# Side-chain edits in a minibinder against a Legionella FliN-like protein

A site built largely from β-strands poses two chemical problems at once. A binder must pair with exposed backbone groups while fitting its side chains against a mixture of nonpolar, polar and charged neighbors. Here the target is a Legionella protein containing a flagellar motor switch FliN-like C-terminal domain, and the binder is a 93-residue minibinder. All structures and binding effects are computed estimates, untested by experiment.

Target sequence: MNTGIKKIALTEQQSPQQRTETNPQYLSLVQHLEVQCTIRIGTMHMTLGQLKELQLGQVLSLEQTTDEPVDVLLHDKVIARGELMSHENYFAIQITEVCTQ

Starting binder: DDDDDVEVKITQNLTASVEVTDDNILILNAGADITVEADDPDVTVTVTDQTATIILEDENTLKLKATAKVKIKDKKGKIKSRNLTVIQRIPLS

Predicted complex (target, then binder):
Amino acid sequence: MNTGIKKIALTEQQSPQQRTETNPQYLSLVQHLEVQCTIRIGTMHMTLGQLKELQLGQVLSLEQTTDEPVDVLLHDKVIARGELMSHENYFAIQITEVCTQ
Amino acid sequence: DDDDDVEVKITQNLTASVEVTDDNILILNAGADITVEADDPDVTVTVTDQTATIILEDENTLKLKATAKVKIKDKKGKIKSRNLTVIQRIPLS
Repeated sequence: MNTGIKKIALTEQQSPQQRTETNPQYLSLVQHLEVQCTIRIGTMHMTLGQLKELQLGQVLSLEQTTDEPVDVLLHDKVIARGELMSHENYFAIQITEVCTQ
Repeated sequence: DDDDDVEVKITQNLTASVEVTDDNILILNAGADITVEADDPDVTVTVTDQTATIILEDENTLKLKATAKVKIKDKKGKIKSRNLTVIQRIPLS
């Protein structure tokens, strides 16, 4: 098993000045870019009639069972799957599967 | 109504800022994205005013709560608005 994947924080694309460096220490620094992803927790189905008849305060539940991993999406494509967790002082996802194109 | 049998799929999402750690862990933000899809092109559902809450209940359960306002335009062009609340409880390992 690899030593893991470094944290990536993507607030913007890599700047042109940083992309000219290739030593391992420099690449580690540029990997702090943030990426915003969608985490698909689950789905539910109903009829349009049921949706039209929802009452204020009515609560719905997803169909996902507790044993199913959640999907990680980037631009509407599933790129990974994982399990929701509490990690140190954060809510997080432990990646269990990386999806190929 | 004639369109009451149209299937609707509701999906609950969270927004995450990805920080990849040595342990393949992604860090979550408290954001919500509820999507609603009707299985008929003549039916339109618009989702607005989304909120999300993530709470650690007890020592081992995440409670995910999302709310949204849903505006429905049916095949007859009639418009209704509804409040949608979704709650999911996920045990942590």

Each candidate makes two edits to the reference, the best design so far, which is initially the starting binder. Edits always refer to binder residues.

## Ile25Asn and Val86Glu

The predicted effect of Ile25Asn and Val86Glu on binding is strongly negative, and no reliable complex emerges. In the reference, Ile25 rests against target His87, and Val86 sits among target Met44, Leu60 and Leu62. Burying a carboxylate in that nonpolar cluster is probably costly, although Asn25 may also contribute.

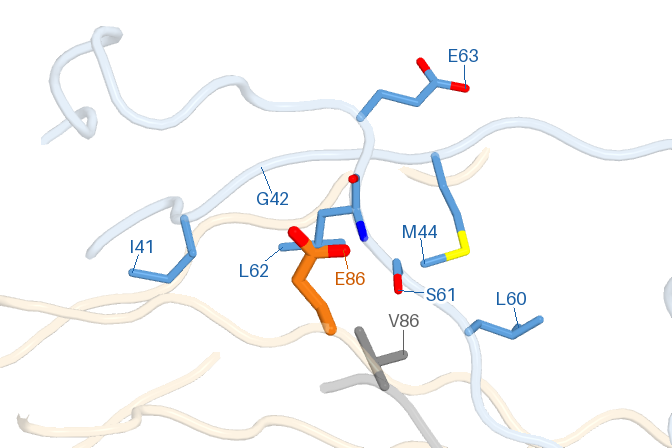
Val86Glu is overlaid on the reference pose near target Met44, Leu60 and Leu62, with the old side chain gray, the new one orange and target residues blue. Each close-up shows one of several predicted models, with close polar atoms joined by dashes; the discussion ignores those that don't recur across predictions.

## Val20Met and Ile72Lys

The Val20Met/Ile72Lys variant is expected to lose affinity for the target. Loop position 20 makes no steady contact in either form. Ile72 lies against target Leu51 and Lys52, whereas Lys72 shifts to target Leu48, and the salt bridge from binder Asp74 to target Lys52 disappears. A new positive charge beside that lysine plausibly disturbs the patch.

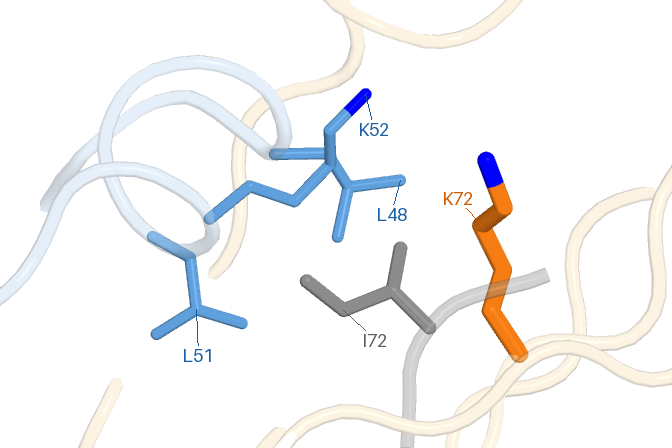
Ile72Lys is shown with target Leu48, Leu51 and Lys52.

## Val8Phe and Lys9Asn

With Val8Phe and Lys9Asn, the modeled binder appears to bind far less tightly, with no dependable placement on the target. In the reference's first strand, Val8 pairs with the backbone of target Met46 and fits among target Met46, Leu48 and Leu51. Lys9 lies over target Thr43 and His45. Phenylalanine may overfill the pocket, or asparagine may weaken the strand.

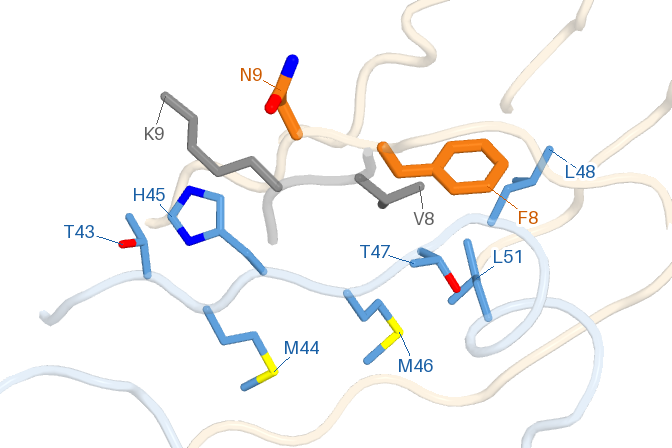
Val8Phe and Lys9Asn are overlaid on the reference pose beside target residues Thr43 through Leu48 and Leu51.

## Val36Leu and Pro91Lys

Against the target, the Val36Leu/Pro91Lys variant is predicted to perform worse than the reference. Val36 has no steady contact, and Leu36 only grazes target Leu51. Pro91 sits against target Thr66, which Lys91 merely brushes. Binder Val8 also loses its packing on target Met46. Looser packing may explain the decline, but neither edit is isolated.

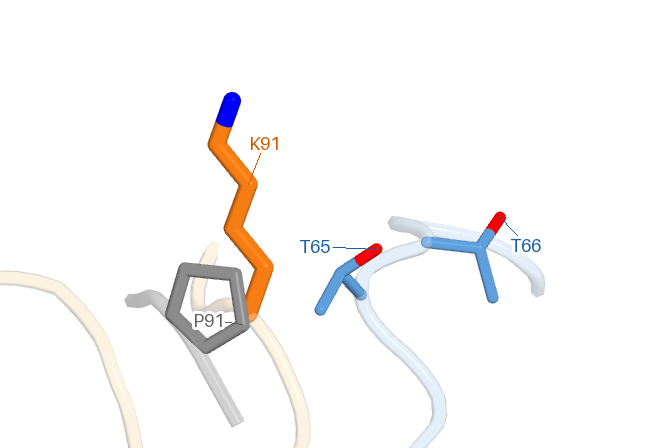
Pro91Lys is shown with target Thr65 and Thr66.

## Glu19Gln and Ile54Phe

With Glu19Gln and Ile54Phe in place, the binder appears to match the reference in predicted affinity. Gln19 removes a close approach of like charges between the binder's loop and target Glu34, but makes no steady contact itself. Phe54 meets target Phe91, as isoleucine does. Relieving the repulsion brings no evident gain in this pairing.

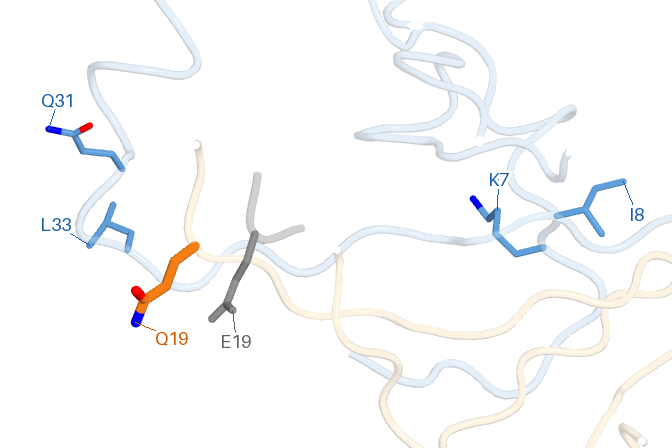
Glu19Gln is shown with target Lys7, Ile8, Gln31 and Leu33.

## Asp1Glu and Arg82Pro

The computed effect of Asp1Glu and Arg82Pro on binding is neutral. The terminal residue loses only a glancing contact with target Lys52. Arg82 lies along target Lys52 and Leu54 and hydrogen-bonds to their backbone, while Pro82 only skims them. Those bonds seem dispensable, perhaps because water can replace them.

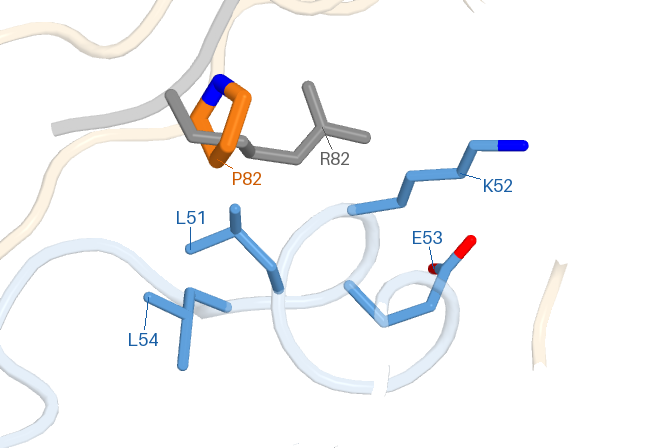
Arg82Pro is shown with target Leu51, Lys52, Glu53 and Leu54.

## Ile27Arg and Leu62Ile

The Ile27Arg/Leu62Ile variant is expected to gain affinity for the target. Arg27, in the second strand, keeps the contact with target Tyr90. Ile62 retains target Leu84 and Phe91 and adds target Met85. Its branched shape may fit this nonpolar surface better, and arginine may suit the aromatic ring, so credit cannot be divided. Both edits carry forward into the new reference.

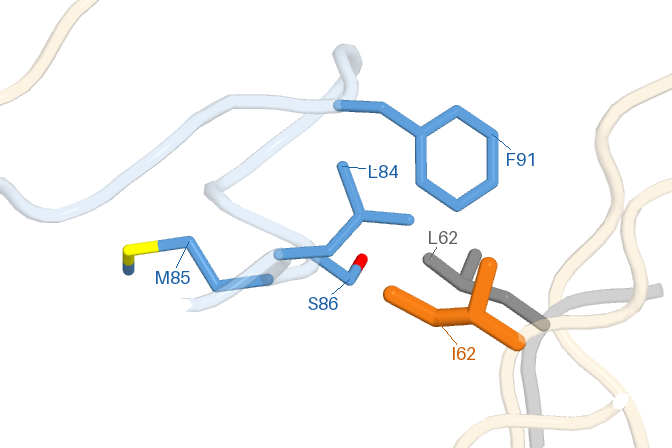
Leu62Ile is shown with target Leu84, Met85, Ser86 and Phe91.

## Asp3Ala and Arg27Tyr

With Asp3Ala and Arg27Tyr, the modeled binder appears to bind just as tightly. Ala3 gives up a salt bridge to target Lys52 and most of the contact with target Leu48. Tyr27 extends beyond target Tyr90 to His87 and Ala92, while binder Leu28 loses its contact with that alanine. Gains and losses may cancel, or each may be minor.

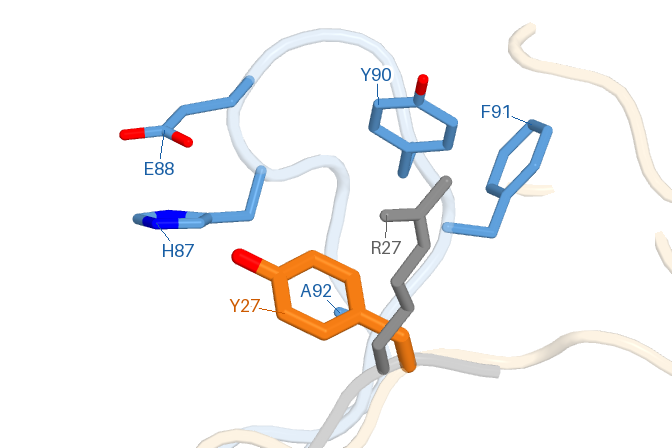
Arg27Tyr is shown with target His87, Glu88, Tyr90, Phe91 and Ala92.

## Lys9Arg and Ile55Thr

Against the target, the Lys9Arg/Ile55Thr variant is predicted to perform on par with the reference. Arg9 keeps target His45 but loses target Thr43, and position 55 only grazes target Phe91 in either form. Both side chains seem peripheral.

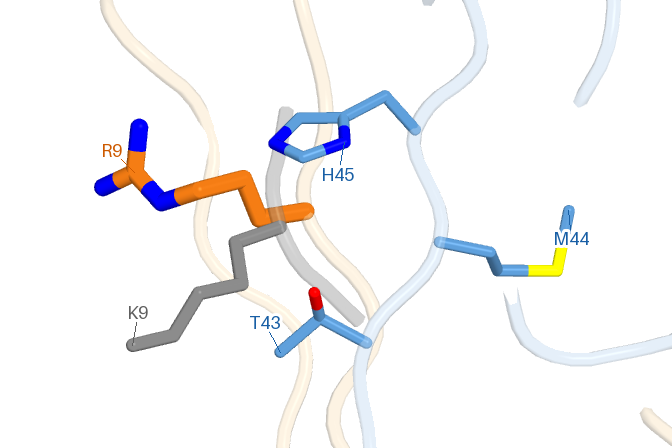
Lys9Arg is shown with target Thr43, Met44 and His45.

## Asp5Val and Ile72Pro

With Asp5Val and Ile72Pro in place, the binder appears to equal the reference in computed affinity. Loop position 5 has no steady contact either way. Pro72 preserves the packing against target Leu51 and Lys52 that Lys72 loses. This suggests that uncharged, nonpolar contact matters more here than isoleucine's exact shape.

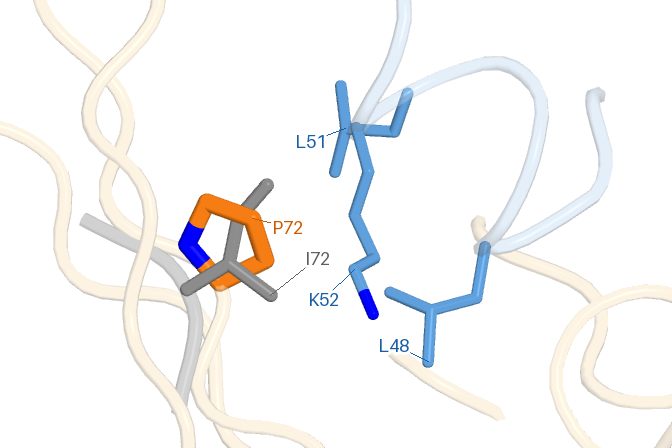
Ile72Pro is shown with target Leu48, Leu51 and Lys52.

## Val6Tyr and Ile25Leu

The predicted effect of Val6Tyr and Ile25Leu on binding is severely negative, leaving no trustworthy pose. Val6 contacts target Leu48 through both backbone and side chain, whereas Ile25 only brushes the target in this reference. Crowding by tyrosine is plausible. However, both candidates that replace Ile25 fare very poorly, so that residue may matter in ways its contacts do not reveal.

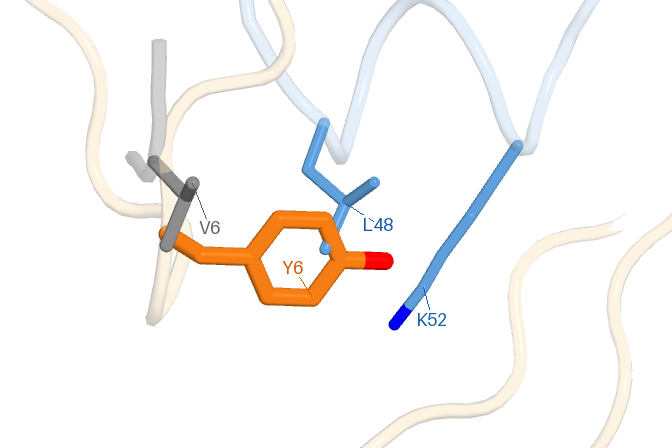
Val6Tyr is overlaid on the reference pose near target Leu48 and Lys52.

## Gln12Met and Arg27Lys

The Gln12Met/Arg27Lys variant is predicted to gain affinity. Met12 keeps glutamine's backbone bonds to target Ile41 and Gly42 and its packing against target Ile41 and Leu62. Lys27 stays on target Tyr90, and binder Asp3 gains a backbone bond to target Leu48. Replacing a polar amide between nonpolar residues probably helps, although the edits are not separated. Both carry forward into the new reference.

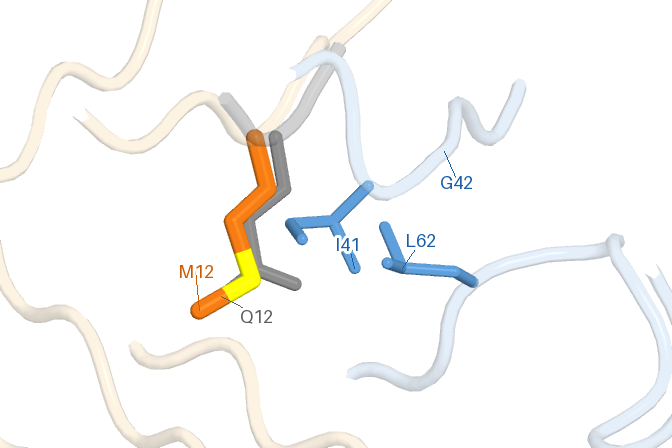
Gln12Met is shown with target Ile41, Gly42 and Leu62.

## Ile10Lys and Ile62Trp

With Ile10Lys and Ile62Trp, the modeled binder appears to bind much less tightly, and its position becomes uncertain. In the reference, Ile10 pairs with the backbone of target Met44 and nestles against target Met44 and Met46. Ile62 fits against target Leu84, Met85 and Phe91. Either a buried charge or an oversized ring could disrupt these nonpolar contacts.

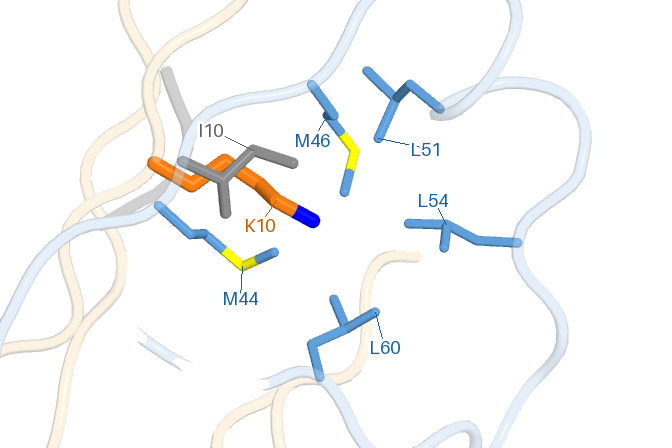
Ile10Lys is shown with target Met44, Met46, Leu51, Leu54 and Leu60.

## Leu26Ile and Ile54Phe

Against the target, the Leu26Ile/Ile54Phe variant is computed to perform worse than the reference. Ile26 retains contact with target Val72 and Ile95 and backbone pairing with target Ile93. Phe54 still meets target Phe91, while binder Leu28 loses target Leu84. These contacts do not clearly explain the decline. Ile54Phe is tolerated alongside Glu19Gln, which casts suspicion on Leu26Ile, but the reference has since changed.

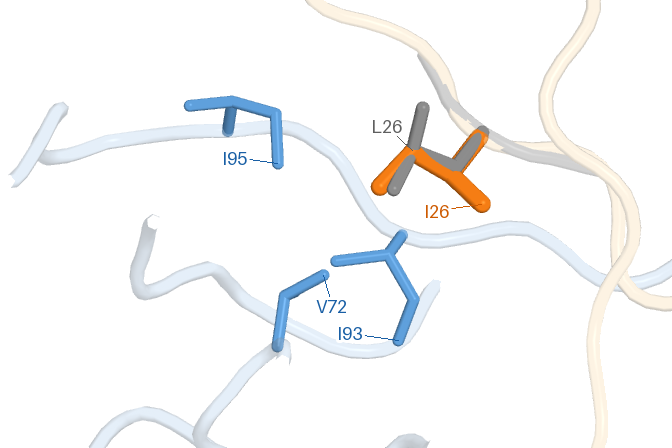
Leu26Ile is shown with target Val72, Ile93 and Ile95.

## Lys9Glu and Ile87Glu

With Lys9Glu and Ile87Glu in place, the binder appears to match the reference's predicted binding. Glu9 keeps target Thr43 and His45 and adds a hydrogen bond to the histidine. Glu87 preserves contact with target Val59 and backbone pairing with target Leu60. Both side chains probably remain exposed enough to keep a charge hydrated.

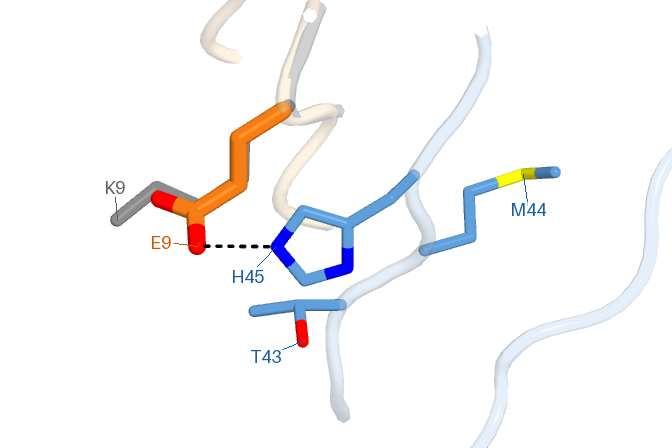
Lys9Glu is shown with target Thr43, Met44 and His45.

## Val20Phe and Leu28Ile

The modeled effect of Val20Phe and Leu28Ile on binding is neutral. Phe20 loses valine's faint contact with target Gln31. Ile28 gives up target Leu84 but keeps target Phe91, Ala92 and Ile93, including the backbone pairing with Phe91. The remaining packing seems sufficient.

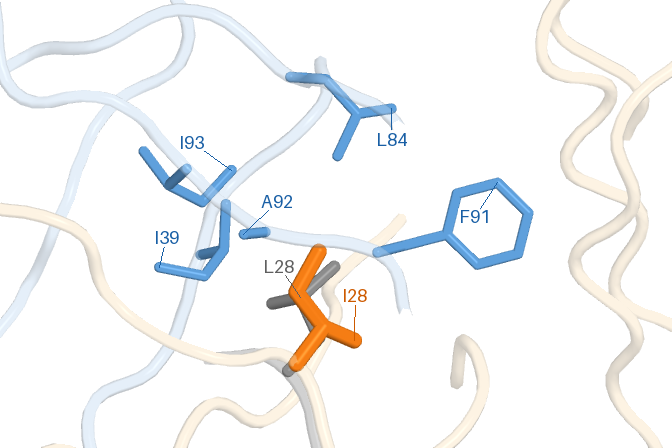
Leu28Ile is shown with target Ile39, Leu84, Phe91, Ala92 and Ile93.

## Ser17Thr and Arg82Ser

The Ser17Thr/Arg82Ser variant is expected to keep the affinity of the reference. Thr17 settles against target Glu34, which serine only grazes. Ser82 loses arginine's packing and hydrogen-bonds to the backbone of target Leu51 and Lys52 instead of Lys52 and Leu54. As with proline, the result suggests that arginine is unnecessary here.

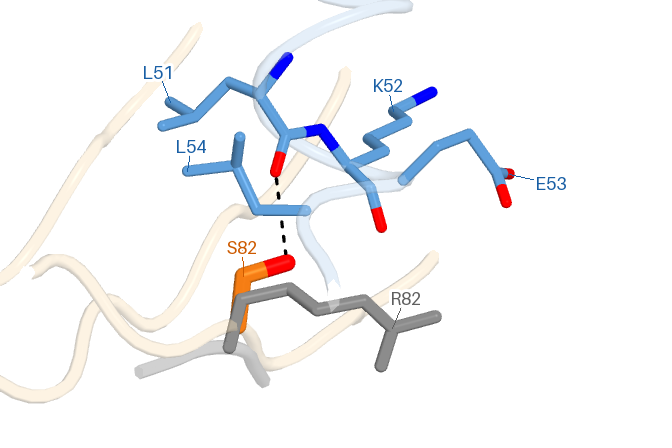
Arg82Ser is shown with target Leu51, Lys52, Glu53 and Leu54.

## The final design and what the target favors

The best design carries Gln12Met, Ile27Lys and Leu62Ile. It has a confidently modeled interface and is predicted to bind better than the starting binder.

Final binder: DDDDDVEVKITMNLTASVEVTDDNILKLNAGADITVEADDPDVTVTVTDQTATIILEDENTIKLKATAKVKIKDKKGKIKSRNLTVIQRIPLS

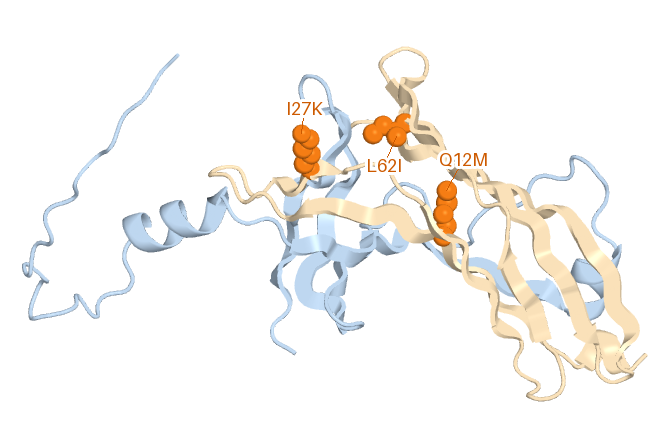
The final complex shows the target in pale blue and the binder in pale orange, with side chains that differ from the start as orange spheres.

The predictions favor a binder that pairs its backbone with the target's strands and covers the adjoining nonpolar surfaces. Binder positions 6 through 18 run along target Val35 through Leu48, positions 24 through 28 along target Phe91 through Ile95, and positions 85 and 87 pair with target Leu60.

Although edits are only compared in pairs, the pattern favors closely fitting aliphatic side chains at binder Val6, Val8, Ile10, Leu26, Ile62 and Val86. It also favors methionine at position 12, between target Ile41 and Leu62, and an uncharged residue at 72, beside target Leu51 and Lys52. Ile25 and Pro91 are prudently retained. Binder positions 9, 27, 82 and 87 accept more varied chemistry, and additional polar contacts bring no evident gain. The main things to avoid are charges at binder positions 10, 72 and 86 and large aromatic rings at 6, 8 and 62.